Mutating a nanobody against a bacterial cupin domain-containing protein

Target sequence: MSTMTAKIEEIRRRWAAQGFSCELWVDPPGARWENFVHATDELVHVLEGEMEFEVEGVCHRLGPGDEILIPAGAVHSARNVGPTTARWLYGYKRS

Starting nanobody, numbered sequentially along the chain: QVQLQESGGGLVQAGGSLRLSCAASGSTSGIVVMGWYRQAPGKQRELVAHSASNGRTHYADSVKGRFTISRDNAKNTVYLQMNSLKPEDTAVYYCNALLDSYYYTAEQYWGQGTQVTVSS

A model of the two together, with the target as the first chain:
């Protein structure tokens, strides 16, 4: 089991304990996901690269190990702002 | 699949008030956020306010304290109460609806706009 795989599984277990799903997403440089919204809370954890998450007009620059919660109903955007591929986890609160 | 119908625009003197309404119809069950944007001639469209179905709200700094967004989820209708209006608030106001963005599909709908004109 790779170090990255072990890290993902630790985060998945921690998020599951809080009632969140956990999925991996991979963005090439320049990828942008604008004006998203979810009916549930969302957790985000950056594993590799540099991401910008704009939440209700406030920009959060996240690097490896950084984590934020995006509240249900908050309009947000996600952007790979680094020169390399970004890998990050997202999870939604299970009802 | 969602239609948005705005109403309530018009001409008002500076310091006055207007109340905008926007009713959503069609396939509305996926709407999470309804809100208002505005565009003055020669300017980019800008956010005014958002209202989420769970009660969360967000306002642009330029309107905080003067504008209030509210929502009637049963009617799929959002309202914008605009108080202490200034000539700088003159714009076409557009209703917007954002659907739940699961699976990386950002789906949104726009109204046709309603003119608000604030005279000095």
């Amino acid at each position: 089991m790779s170090t990255m795989t072990a890290k993902i599984e630790e985060i998945r277990r921690r998020w599951a304990a809080q009632g969140f799903s956990c999925e991996l997403w991979v963005d090439p440089p320049g990828a942008r996901w604008e004006n998203f919204v979810h009916a549930t809370d969302e957790l985000v954890h950056v594993l590799e690269g540099e991401m910008e998450f704009e939440v209700e007009g406030v920009c959060h620059r996240l690097g490896p190990g950084d984590e934020i919660l995006i509240p249900a109903g908050a309009v947000h955007s996600a952007r790979n702002v680094g020169p390399t591929t970004a890998r990050w986890l997202y999870g939604y609160k299970r009802s | 699949q969602v239609q948005l119908q705005e109403s309530g625009g018009g001409l008002v003197q500076a310091g006055g008030s207007l109340r905008l309404s926007c009713a959503a119809s069609g396939s509305t069950s996926g709407i999470v956020v309804m809100g208002w944007y505005r565009q003055a001639p020669g300017k980019q469209r800008e956010l005014v306010a958002h209202s989420a179905s769970n009660g969360r709200t967000h306002y642009a700094d330029s309107v905080k304290g003067r504008f209030t967004i509210s929502r009637d989820n049963a009617k799929n209708t959002v309202y914008l109460q605009m108080n202490s209006l200034k000539p700088e608030d003159t714009a076409v106001y557009y209703c917007n609806a954002l659907l739940d963005s699961y699976y990386y599909t950002a789906e949104q709908y726009w109204g046709q706009g309603t003119q608000v004109t604030v005279s000095s």

All structures and binding effects here are computed predictions, not experimental findings.

We begin in the nanobody's CDR3 with Ser101 to Leu, Tyr102 to Thr and Tyr104 to Arg. Ser101 hydrogen-bonds to target Val37, Tyr102 hydrogen-bonds to target Thr40, and Tyr104 rests on the target's Trp25, Phe36 and Tyr90. Would this variant bind less well than the start? Yes, it is predicted to bind far less well, with no reliable pose. Disturbing three nearby contacts at once may be too much.

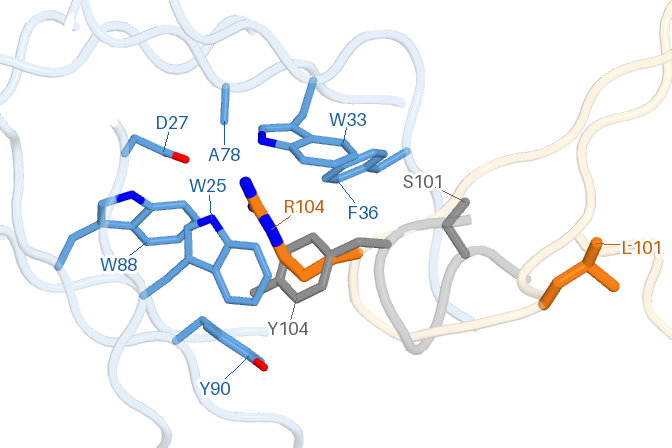
Tyr104 to Arg and Ser101 to Leu near target Trp25, Phe36 and Tyr90, with old side chains gray, new ones orange and target residues blue. In every panel, a dashed line is a polar contact in that particular model; some don't hold up in repeat predictions, and the text doesn't count them.

What's the likely effect of Val33 to Ile with Tyr104 to Ile? Val33, in CDR1, touches target Val75, and Tyr104 lies on the aromatic patch. Likely a large loss in binding, and the complex cannot be modelled with confidence. Both replacements are hydrophobic, which suggests that this property alone is not enough.

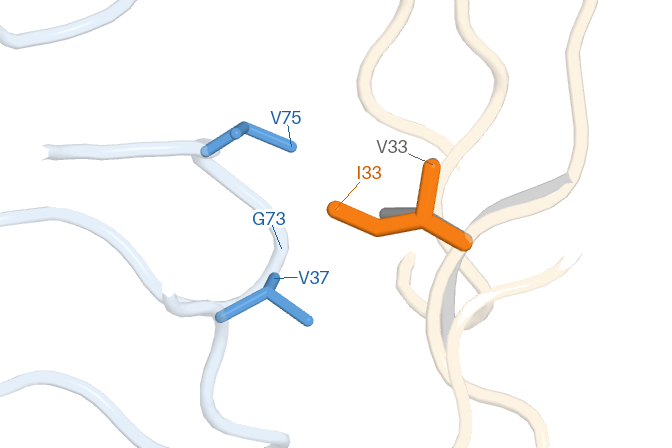
Val33 to Ile, overlaid on the starting pose, beside target Val37 and Val75.

Now pair Val33 to Ile with Ala106 to Thr, where the CDR3 alanine touches target Phe36. Does this give better affinity? No, predicted affinity is far poorer, and the pose is uncertain. Isoleucine may crowd position 33, though it never appears alone.

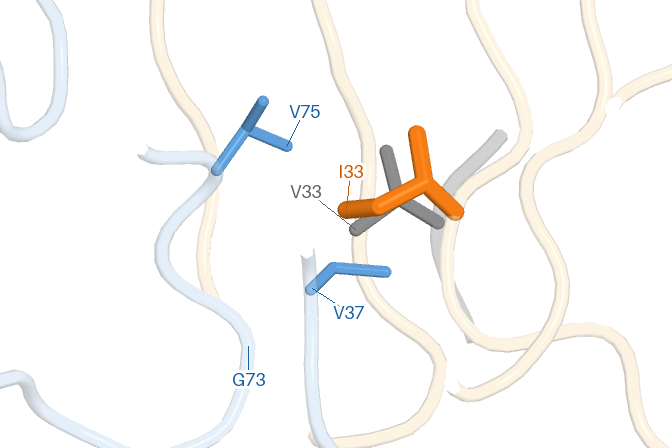
Val33 to Ile beside target Val37, Gly73 and Val75.

Take His58 to Tyr and Tyr104 to Ser. His58, in CDR2, touches target Glu56 and hydrogen-bonds to its backbone, while Tyr104 covers the aromatic patch. Would binding be weaker? Yes, far weaker in the prediction. With no dependable pose, there are no contacts to explain why.

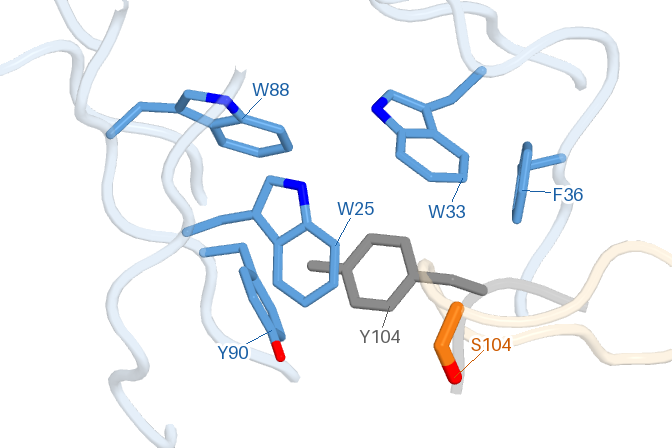
Tyr104 to Ser near target Trp25, Phe36 and Tyr90.

What should we expect from Asn54 to Trp with Tyr104 to Val? Besides the ring on the aromatic patch, this replaces a CDR2 residue that hydrogen-bonds to the backbone of target Ala72. Likely a large loss, again without a settled pose. Bulky tryptophan may fit poorly against that target loop.

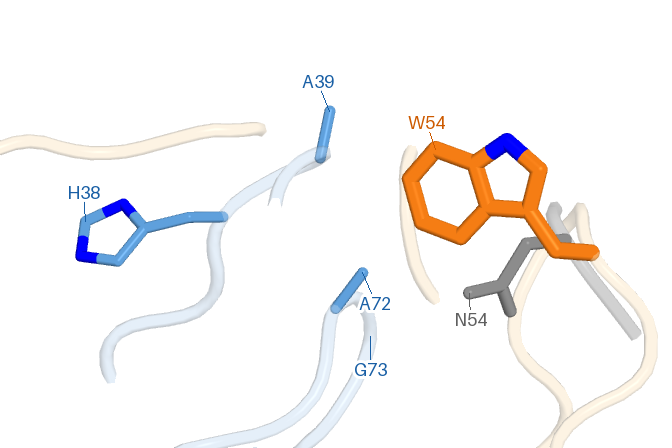
Asn54 to Trp near target Ala72 and Gly73.

The next step is His58 to Asn and Tyr102 to Leu. His58 bonds to the backbone of target Glu56, and Tyr102 meets target Thr40 and Tyr92. Does affinity improve? No, it is predicted to be poorer. Asn58 still touches Glu56, but Leu102 only grazes target His38 and Tyr92. Both old hydrogen bonds go, and new contacts from binder Asp100 and Ser101 to His38 apparently do not compensate.

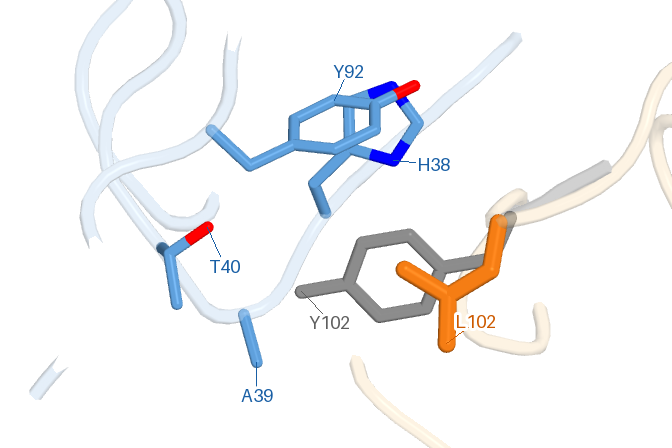
Tyr102 to Leu near target His38, Thr40 and Tyr92.

Consider Asp100 to Gln with Tyr102 to Ile. These CDR3 residues hydrogen-bond to the backbone of target Ala39 and to target Thr40, respectively. Would the variant bind less well? Yes, far less well by prediction, with no trustworthy pose. Altering both links to one target loop may unseat CDR3.

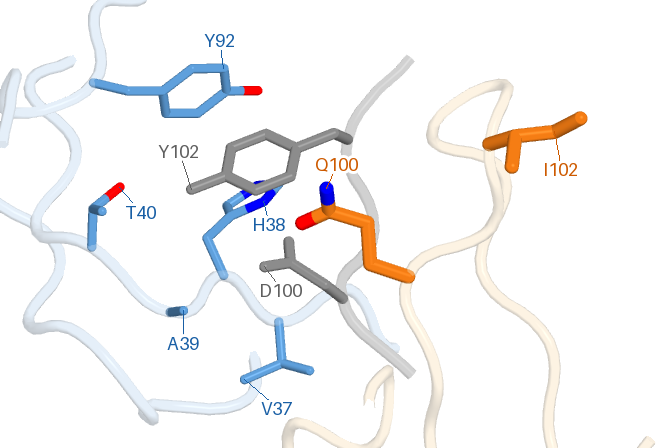
Asp100 to Gln and Tyr102 to Ile, overlaid on the starting pose, near target His38, Ala39 and Thr40.

What's the likely effect of His50 to Tyr and Tyr104 to Ala? His50, in CDR2, touches target Val75, and Tyr104 sits on the aromatic patch. Likely a gain, and this becomes the working design. Tyr50 lies against target Glu56 and Val75, hydrogen-bonding to the former and to the backbone of the latter, and Asp100 gains a bond to target His38. Ala104 only brushes target Trp33 and Phe36, so a ring there is not indispensable. The longer reach of Tyr50 plausibly helps, though the two mutations are not separated.

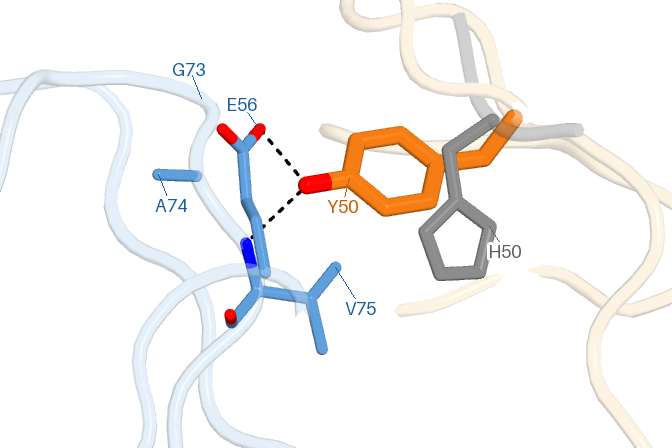
His50 to Tyr beside target Glu56 and Val75.

From there, try Arg56 to Ser, Asp100 to Ile and Thr105 to Ala. Arg56, in CDR2, forms a salt bridge with target Glu56 and lies along target Pro71, Gly73 and Ala74. Asp100 bonds to target His38 and Ala39, while Thr105 skims target Phe36. Is affinity better than the working design's? No, it is computed to be far poorer, and no firm pose emerges. Removing two charged anchors is a plausible cause.

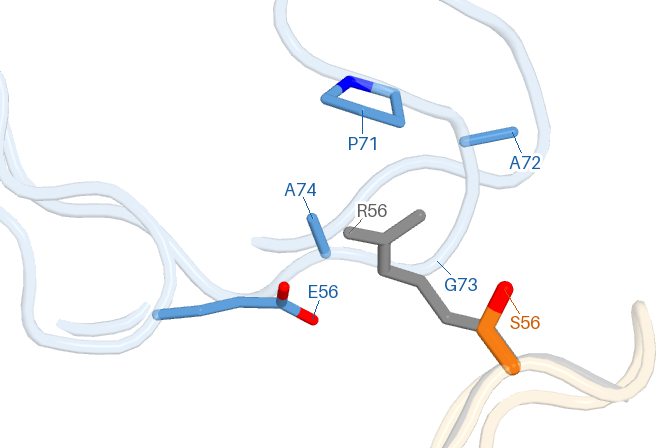
Arg56 to Ser, overlaid on the working design's pose, near target Glu56 and Pro71.

Would Tyr50 to His with Arg56 to Met weaken binding? Both old residues engage the side chain of target Glu56. Yes, the predicted loss is large, and the pose is unresolved. Methionine has no charge and histidine has less reach, so the glutamate probably loses both partners.

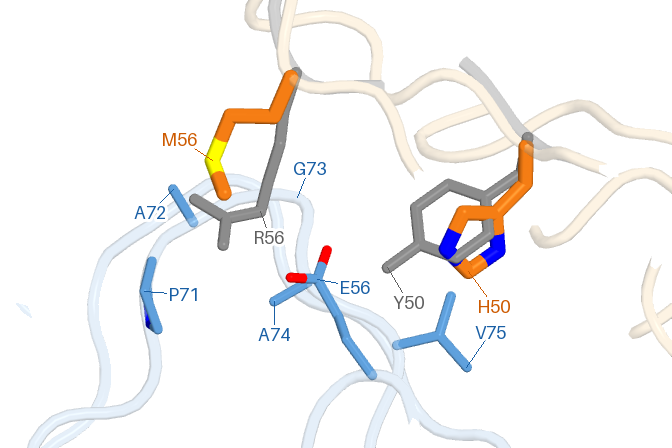
Tyr50 to His and Arg56 to Met, overlaid on the working design's pose, near target Glu56 and Val75.

What follows from Leu98 to Lys and Ala106 to Asn? In CDR3, Leu98 touches target Val37 and Val75, and Ala106 touches target Phe36. Likely a gain, and both mutations join the working design. Lys98 still meets both valines, presumably through its hydrocarbon stem. Asn106 keeps Phe36 and adds a hydrogen bond to the backbone of target Glu34, which may account for some of the gain.

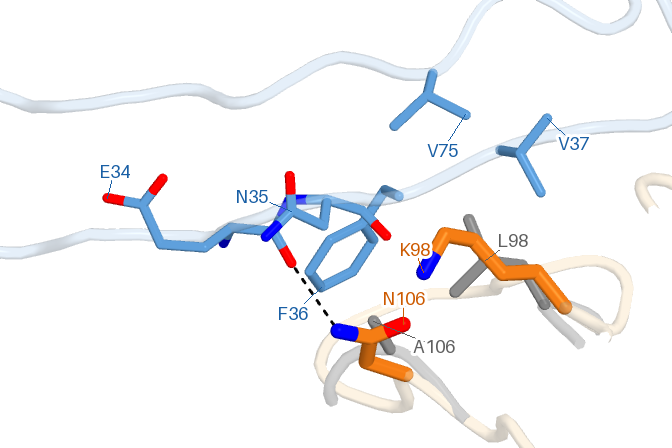
Leu98 to Lys and Ala106 to Asn near target Glu34, Phe36, Val37 and Val75.

Does Asp100 to Gln with Ser101 to Tyr raise affinity? Asp100 bonds to target His38 and Ala39, and Ser101 to the backbone of target Val37 and to His38. No, predicted affinity falls sharply. Gln100 keeps the Ala39 bond and Tyr101 keeps a backbone pairing with Val37, but both His38 bonds and the serine's other Val37 bond disappear. This loop seems to suit short polar side chains.

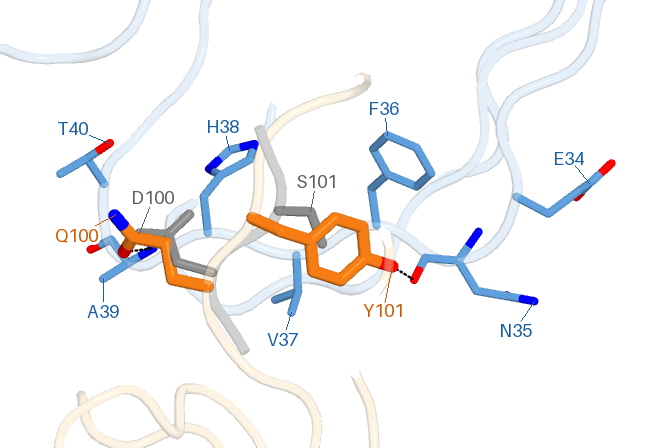
Ser101 to Tyr and Asp100 to Gln along target Phe36, Val37, His38 and Ala39.

Now take Asp100 to Ser and Asn106 to Asp, replacing the residues bonded to target His38 and Ala39 and to the Glu34 backbone. Would this bind less well? Yes, the prediction is weaker binding. Ser100 hardly reaches the loop, and Asp106 keeps only its contact with target Phe36. Aspartate lacks asparagine's amide donor, which probably explains the missing Glu34 bond.

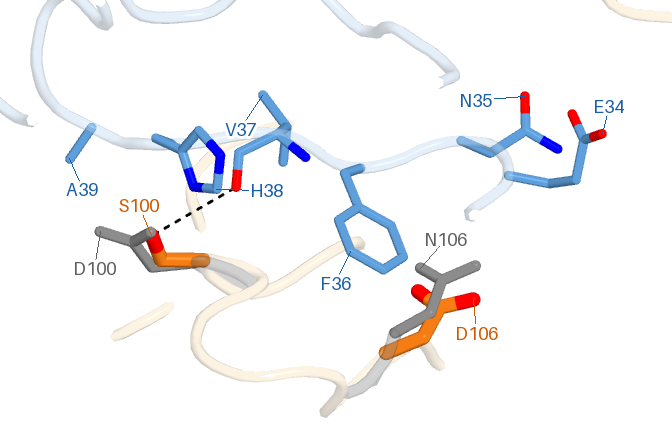
Asp100 to Ser and Asn106 to Asp near target Glu34, Phe36 and His38.

What's the likely effect of Arg56 to Phe and Tyr102 to Trp? Arg56 pairs with target Glu56, and Tyr102 leans on target Tyr92. Likely a large loss, with no credible pose. Phenylalanine cannot form the salt bridge, and tryptophan's bulk may add to the cost.

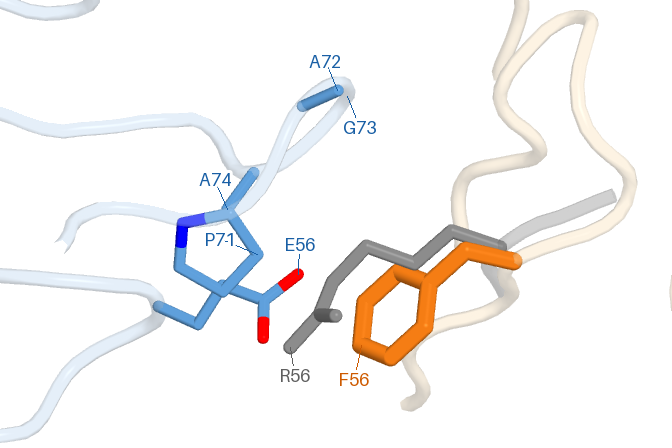
Arg56 to Phe, overlaid on the working design's pose, near target Glu56 and Pro71.

Do Asp100 to Leu and Thr105 to Ser improve affinity? Asp100 holds target His38 and Ala39, whereas Thr105 scarcely meets target Phe36. No, expected affinity is far poorer, and the binder's placement is uncertain. Leucine is the likelier cause, since its side chain cannot hydrogen-bond.

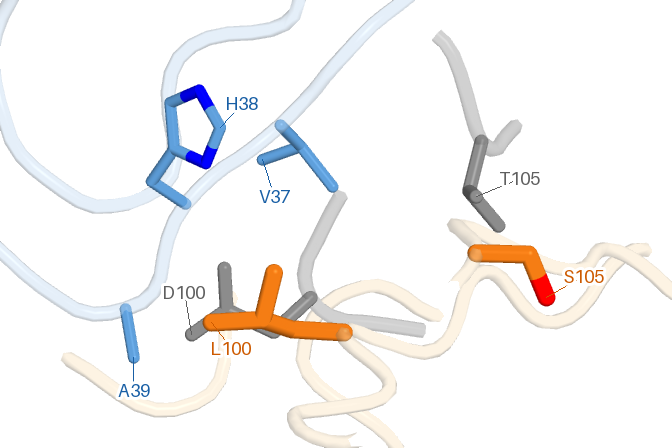
Asp100 to Leu and Thr105 to Ser, overlaid on the working design's pose, with target Val37, His38 and Ala39.

This step combines His58 to Phe, Tyr102 to Gly and Tyr103 to Pro. His58 touches target Glu56, Tyr102 touches target Tyr92, and Tyr103 grazes target Phe36. Would binding be weaker? No, it is predicted to be stronger, and all three enter the working design. Phe58 stays on Glu56, Gly102 makes little contact, and Pro103 settles against target Trp25 and Tyr90. Flexible glycine beside rigid proline may reshape CDR3 to fit these rings, even as Ser101 loses backbone bonds.

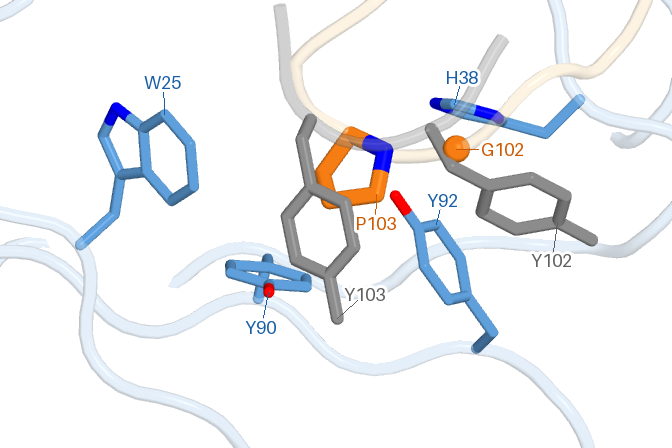
Tyr103 to Pro and Tyr102 to Gly near target Trp25, Tyr90 and Tyr92.

What about Lys98 to Met, Asp100 to Gln and Thr105 to Leu? Lys98 lies on target Val37 and Val75, Asp100 bonds to target His38 and Ala39, and Thr105 skims target Phe36. Likely a loss. Met98 adds contacts with target Asn35 and Phe36, Ser101 regains bonds to Val37, and Leu105 remains peripheral. Gln100 again lacks the His38 bond, which may outweigh those additions.

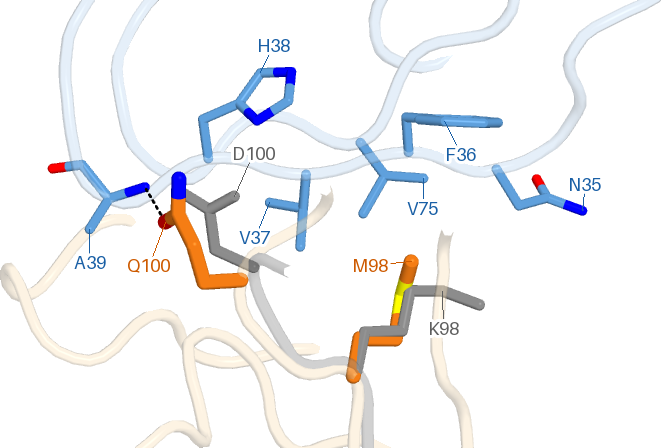
Lys98 to Met and Asp100 to Gln near target Phe36, Val37, His38 and Val75.

Do Tyr50 to His, Phe58 to Leu and Pro103 to Tyr give better affinity? Tyr50 bonds to target Glu56 and Val75, Phe58 touches Glu56, and Pro103 meets target Trp25 and Tyr90. No, predicted affinity is far poorer. His50 only touches Val75, Leu58 stays on Glu56, and Tyr103 reaches Trp25 but not Tyr90. The lost hydrogen bonds and poorer aromatic fit probably both contribute.

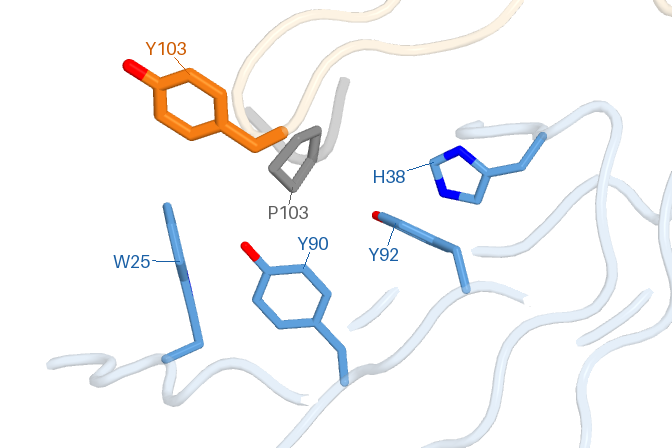
Pro103 to Tyr near target Trp25 and Tyr90.

The best design overall carries His50 to Tyr, His58 to Phe, Leu98 to Lys, Tyr102 to Gly, Tyr103 to Pro, Tyr104 to Ala and Ala106 to Asn. It is predicted to bind far better than the start, with a confidently modelled interface.

Final sequence: QVQLQESGGGLVQAGGSLRLSCAASGSTSGIVVMGWYRQAPGKQRELVAYSASNGRTFYADSVKGRFTISRDNAKNTVYLQMNSLKPEDTAVYYCNAKLDSGPATNEQYWGQGTQVTVSS

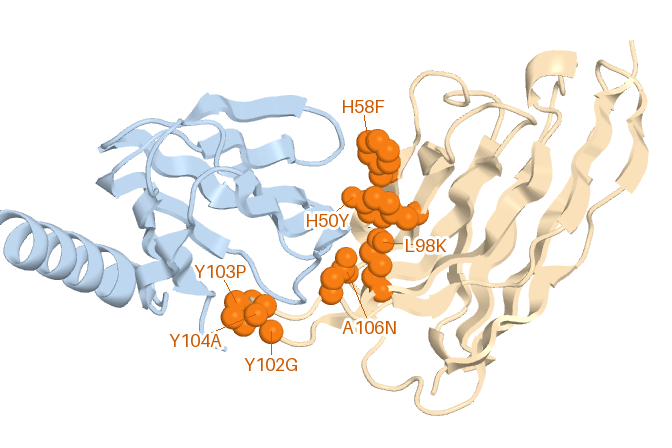
The final complex, with the target pale blue, the binder pale orange and the mutated side chains as orange spheres.

So what does this target want? Around its Glu56, the predictions favor the binder's Arg56 for a salt bridge, Tyr50 for hydrogen bonding and Phe58 for packing. They favor short polar side chains at its loops: Asn54 at target Ala72, and Asp100 at target His38 and Ala39. The target's Val37 and Val75 suit the hydrocarbon of binder Val33 and Lys98, with Val32 also on Val37. Its Trp25 and Tyr90 suit a compact Gly102, Pro103 and Ala104 stretch, and the backbone of its Glu34 suits a donor such as Asn106.

The predictions argue against replacing the binder's Arg56 or Asp100, returning to histidine at 50, or adding bulk at 33, 54 or 101. Because every step combines mutations, these preferences remain inferences about individual positions.